# Side-chain changes in a nanobody designed against a YxeA family protein

The starting design was a 126-residue nanobody (VHH), modelled against strands and an adjoining loop of a YxeA family protein from Lactobacillaceae. Every structure and binding effect described here was predicted by computation, and none was measured.

Target sequence, possibly one domain of the protein: MRKWIYALVALIVVGLGFGWYQYEYGGQSYYTKITTKGERQVRTADNGDKYIDYQYKLPAYNKAGDKRTVDFNGNKERPLKRNAYLQLKVSRQKGVISWQAVTKGDVPAKATAKLDE

Starting design: EVQLVESGGGVVQPGGSLRLSCAASGFTFSTSFTYWYRQAAGIERELIASIYYDGDTKYVDSVKGRFTISRDNSENTMYLQMNSLRAEDTGLYYCARDKNLVYSSPPGSIANIDYWGQGTLVTVSS

Residues are numbered sequentially along each chain, not by an antibody scheme. In CDR1, T31 formed a backbone hydrogen bond with target A101, and F33 lay against target N75, K76 and W99. CDR2 met a charged loop: D54 and D56 formed salt bridges with target K76, D56 also with target R78, and K58 with target E77. Nearby, the binder's Y53 rested on target L80, A84, W99 and A101. CDR3 ran from N100, bonded to the backbone of target W99, to P106 and P107, which lay against target Y51.

## 1. S104V

The predicted effect of S104V on binding was strongly detrimental. In CDR3, S104 had hydrogen-bonded through its backbone to target Y51, whereas the mutant could not be placed reliably on the target. Valine retains the same backbone groups, so its larger, nonpolar side chain may have disturbed the loop's fit.

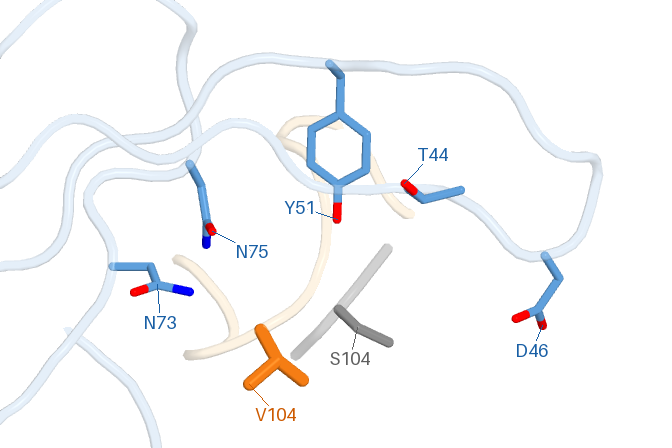
The S104V site near target Y51, N73 and N75, with the old side chain in gray, the new one in orange and target residues in blue. In every panel, a dashed line is a polar contact in that particular model; the text follows the consensus of the predictions, so the two can differ.

## 2. L101D

Against the target, the L101D mutant was predicted to perform far worse than the starting design. L101, in CDR3, had touched target S98 and made a backbone hydrogen bond to target N75. No dependable binding mode emerged with aspartate, perhaps because a charged group is costly to withdraw from water without a compensating partner.

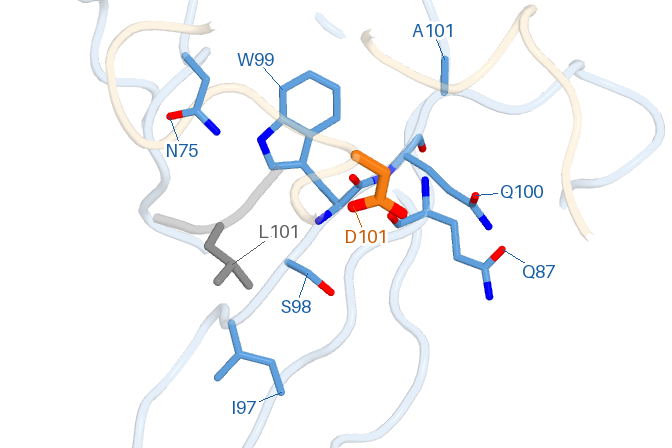
L101D overlaid on the earlier pose, near target N75, I97 and S98.

## 3. N100E

With N100E, the binder was expected to bind far less tightly. N100 had paired its backbone with that of target W99, while its side chain lay against W99 and also hydrogen-bonded to its backbone. The mutant's position was uncertain. Glutamate is longer, charged and unable to donate a side-chain hydrogen bond, any of which could have upset this part of CDR3.

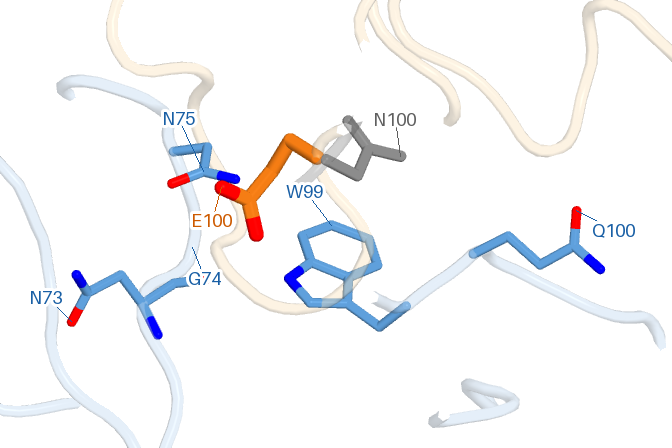
N100E overlaid on the earlier pose, near target N75 and W99.

## 4. S104Y

The computed effect of S104Y was severely detrimental. No convincing complex remained in which to assess the original backbone bond to target Y51. Tyrosine, like serine, carries a hydroxyl group, so its failure alongside valine suggested that added bulk was the common difficulty.

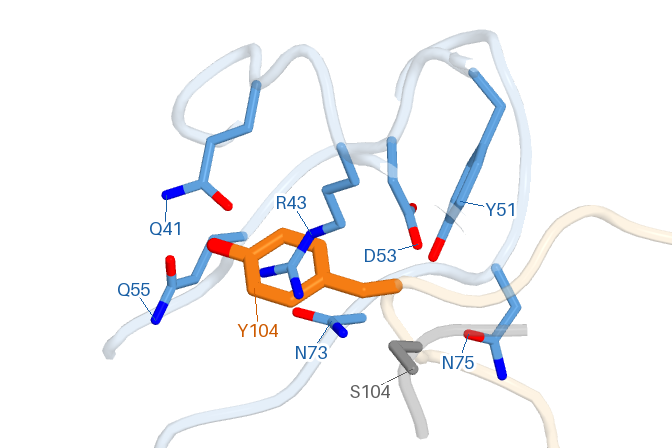
S104Y overlaid on the earlier pose, near target R43, Y51 and N73.

## 5. Y52W

The Y52W mutant was predicted to fare much worse than the starting design. In CDR2, Y52 had rested against target K76, the lysine also held by the binder's aspartates. With tryptophan, the binder found no reliable orientation. The larger ring may have crowded this cluster of charged residues.

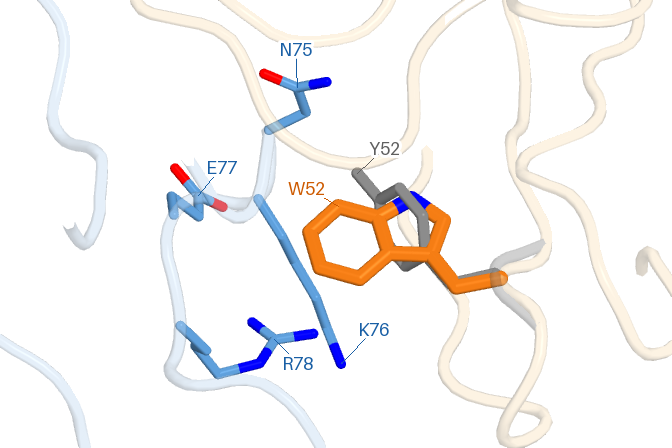
Y52W overlaid on the earlier pose, near target K76, E77 and R78.

## 6. N100D

With N100D, binding was expected to be much weaker. The well-defined attachment of N100 to target W99 gave way to an uncertain placement. Aspartate is nearly the same size as asparagine, so length alone could not explain both acidic mutants. The added charge or the lost amide donor was a likelier cause.

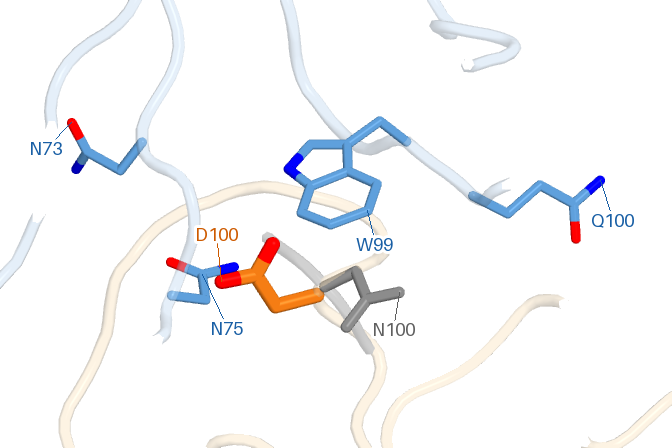
N100D overlaid on the earlier pose, near target N73, N75 and W99.

## 7. D56I

The modelled effect of D56I on binding was highly unfavorable. D56, in CDR2, had lain against target K76 and formed salt bridges with it and with target R78. The mutant yielded no trustworthy complex, plausibly because isoleucine offered these basic residues no countercharge.

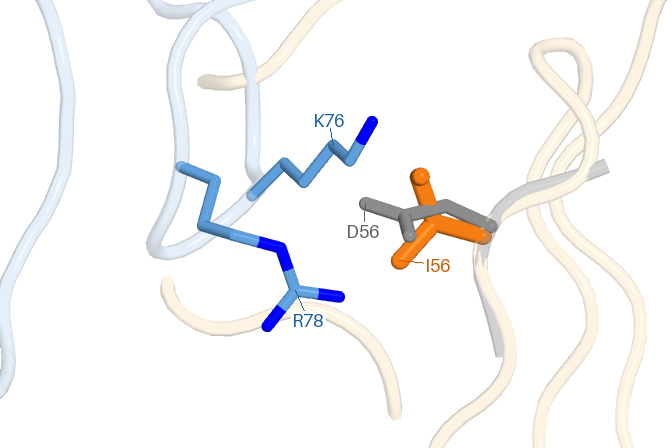
D56I overlaid on the earlier pose, beside target K76 and R78.

## 8. S104I

Against the target, the S104I mutant was computed to perform far worse than the starting design, which was still the best design so far. Where serine had supported a backbone bond to target Y51, isoleucine left the binding mode unresolved. Together with valine and tyrosine, it suggested that this position tolerated larger, more hydrophobic side chains poorly.

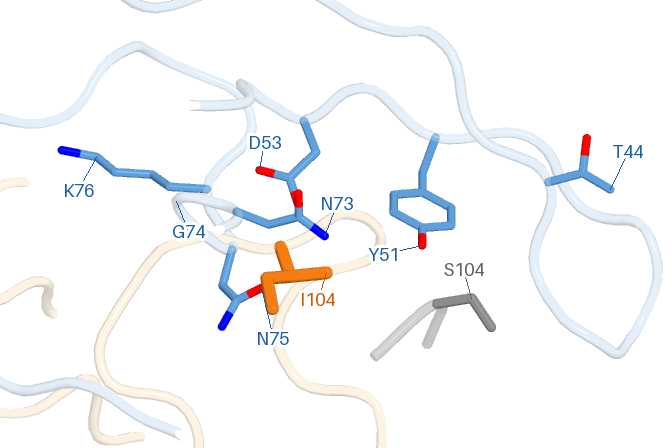
S104I overlaid on the earlier pose, near target Y51, N73 and N75.

## 9. L101G

With L101G, the binder was expected to bind much more tightly, and this mutant became the best design so far. Glycine gave up the contact with target S98 but kept the backbone hydrogen bond to target N75. Elsewhere, the binder's Y53 gained contact with target L86, and its Y103 with target N75.

The leucine side chain thus appeared dispensable, and the earlier aspartate had probably failed through what it introduced. Glycine takes little room and allows backbone angles that other residues disfavor, which may have let CDR3 settle more comfortably. L101G was carried forward.

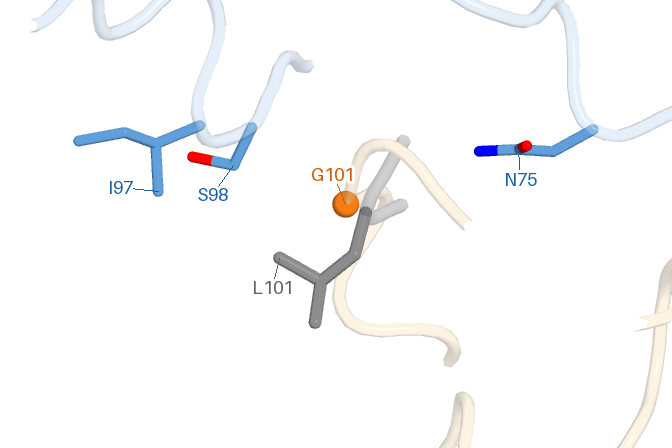
The L101G site beside target N75, I97 and S98.

## 10. P106M

The predicted effect of P106M, added to the L101G design, was strongly detrimental. P106 had sat against target A45 and Y51, but the mutant could not be positioned with any certainty. Proline restricts the backbone and presents a compact nonpolar ring, and a long, flexible methionine may have reproduced neither property.

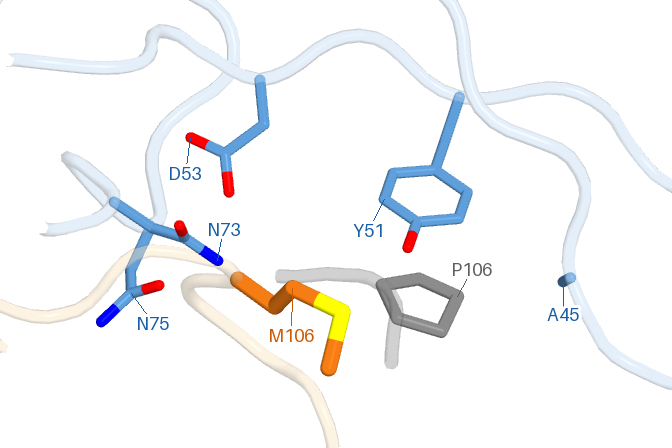
P106M overlaid on the earlier pose, near target A45 and Y51.

## 11. F33W

The F33W mutant was predicted to perform far worse than the best design so far. Phenylalanine had contacted target N75, K76 and W99. Tryptophan stayed against N75, hydrogen-bonded to its backbone and reached target L80, but no longer met K76 or W99. The binder's Y53 meanwhile lost its contacts with target L80, L86 and W99. The larger ring may have displaced Y53 from this hydrophobic patch, at a cost the new hydrogen bond did not repay.

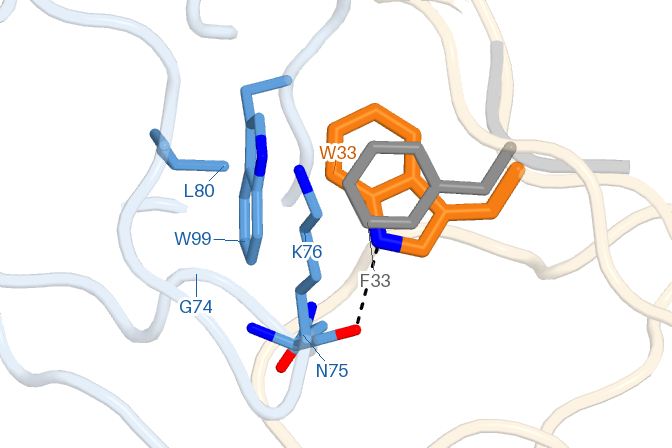
The F33W site among target N75, K76, L80 and W99.

## 12. P107L

With P107L, the binder was expected to hold the target far less tightly. In the best design so far, P107 touched target Y51, N75 and K76, of which leucine retained only Y51. The contacts gained with L101G, from Y53 to target L86 and from Y103 to target N75, also disappeared. This proline therefore probably helped to shape CDR3 as well as to cover the target's surface.

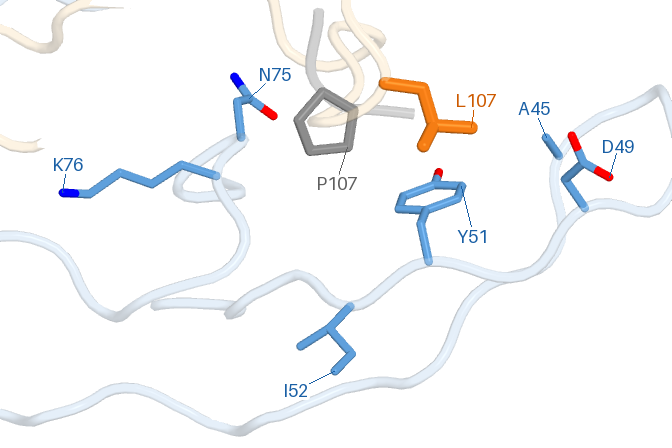
The P107L site near target Y51, N75 and K76.

## 13. V102A

The computed effect of V102A on binding was about neutral, and the change was not kept. Valine had fitted against target F72 and V96, whereas alanine only grazed target V96 and I97. The backbone bond from the binder's S104 to target Y51 was also lost. The contacts did not explain why these losses cost so little, although the result suggested that the S104 mutants had suffered from more than a broken hydrogen bond.

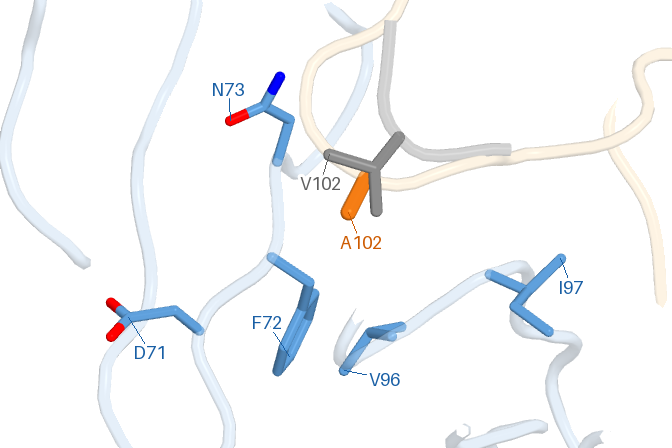
The V102A site near target F72, V96 and I97.

## 14. K99F

Against the target, the K99F mutant was predicted to do much worse than the best design so far. K99, in CDR3, had scarcely reached target S98. Phenylalanine lay against S98 and made a backbone hydrogen bond to target K76, but the binder shifted on the target.

In CDR2, Y52 gained a hydrogen bond to target E77 and contact with target R78, and Y53 bonded to the backbone of target P79. In CDR1, T31 lost its backbone pairing with target A101, and F33 left target N75 and W99. The new contacts apparently did not make up for loosening CDR1.

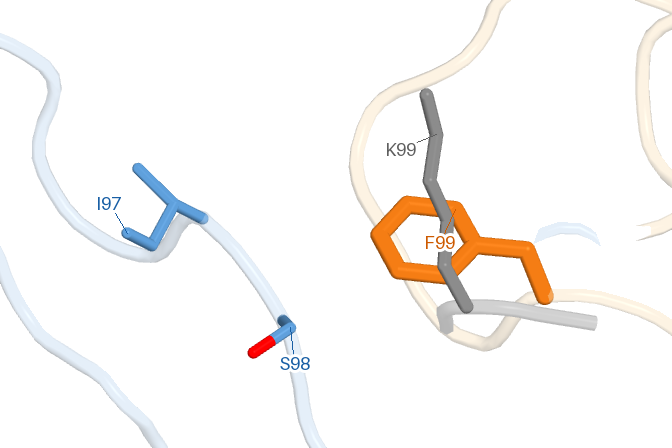
The K99F site beside target I97 and S98.

## 15. F33H

With F33H, the binder was expected to bind more tightly, and the change joined L101G in the best design so far. Histidine kept the contact with target N75, gave up those with target K76 and W99, and added a hydrogen bond to the backbone of target G74.

Tryptophan had also found a backbone partner here, but had cost the binder's Y53 much of its packing. With histidine, Y53 lost only target L86. A compact polar ring may have suited this site because it could bond to the target's loop without crowding Y53.

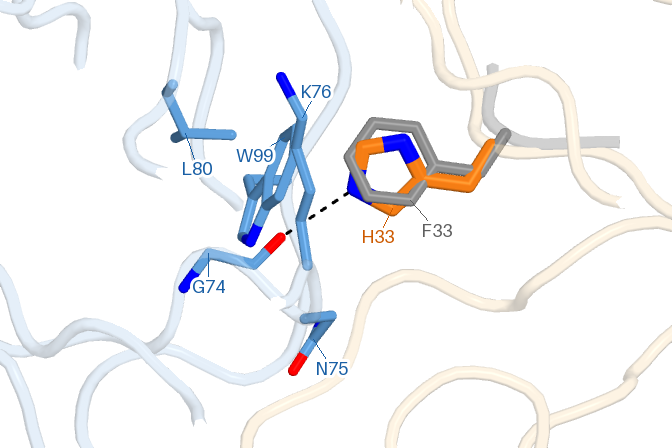
The F33H site among target G74, N75, K76 and W99.

## 16. K99Y

The modelled effect of K99Y was essentially neutral, so lysine was retained. Tyrosine replaced a marginal contact with target S98 by fuller packing against target I97 and S98, to no evident benefit. The contacts did not reveal why tyrosine was tolerated when phenylalanine had not been. Either its hydroxyl group or the presence of F33H could have mattered.

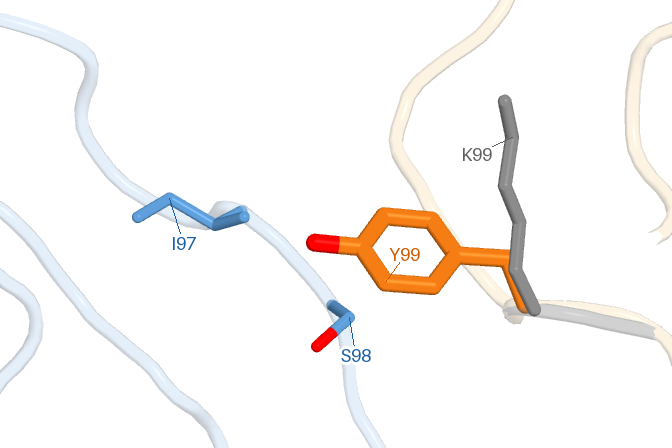
The K99Y site beside target I97 and S98.

## 17. D54E

The D54E mutant was predicted to perform on par with the best design so far, and was not adopted. Glutamate preserved the salt bridge with target K76 and the contact with target K81. It added a hydrogen bond to the K81 backbone, while the binder's D56 lost its packing against target K76. The gain and loss may have offset each other, with either acid supplying the countercharge.

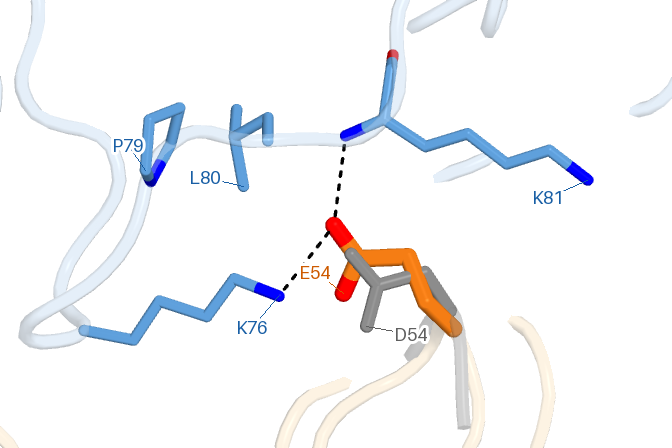
The D54E site near target K76 and K81.

## The best design and what the target favored

The best design overall carried F33H and L101G. Its interface was modelled with confidence, and it was predicted to bind far better than the starting design.

Final design: EVQLVESGGGVVQPGGSLRLSCAASGFTFSTSHTYWYRQAAGIERELIASIYYDGDTKYVDSVKGRFTISRDNSENTMYLQMNSLRAEDTGLYYCARDKNGVYSSPPGSIANIDYWGQGTLVTVSS

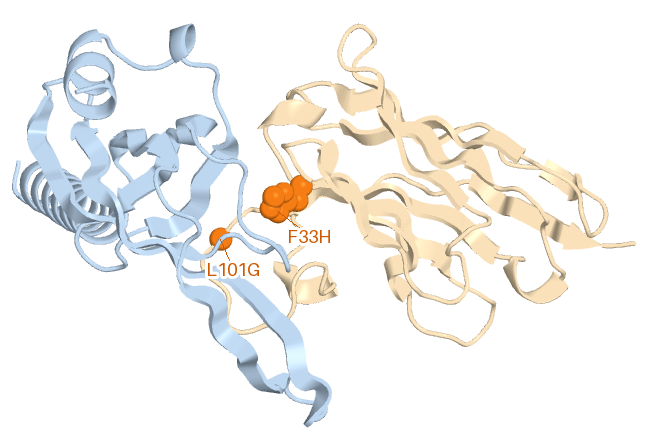
The final complex, with the target in pale blue, the binder in pale orange and the changed positions, F33H and L101G, as orange spheres.

Along CDR3, the predictions favored a loop that presented its backbone to the target. In the final design, N100 bonded to target W99, G101 to target N75, Y103 to target R43 and N73, and S104 and S105 to target Y51. The preferred binder residues were a neutral amide at 100, glycine at 101, a small serine at 104, and prolines at 106 and 107 against target Y51. Position 102 accepted valine or alanine, and aromatic rings at 99 brought no gain.

In CDR1 and CDR2, the predictions favored a compact, hydrogen-bonding ring at 33, with T31 paired to target A101 and Y53 seated on target L80, A84, W99 and A101. The target's charged loop was met by the binder's Y52, either acid at 54, aspartate at 56 and a lysine at 58 that was never varied. The binder changes to avoid, on these predictions, were negative charge at 100 or 101, bulk at 104, tryptophan at 33 or 52, phenylalanine at 99, a nonpolar residue at 56 and replacement of either proline.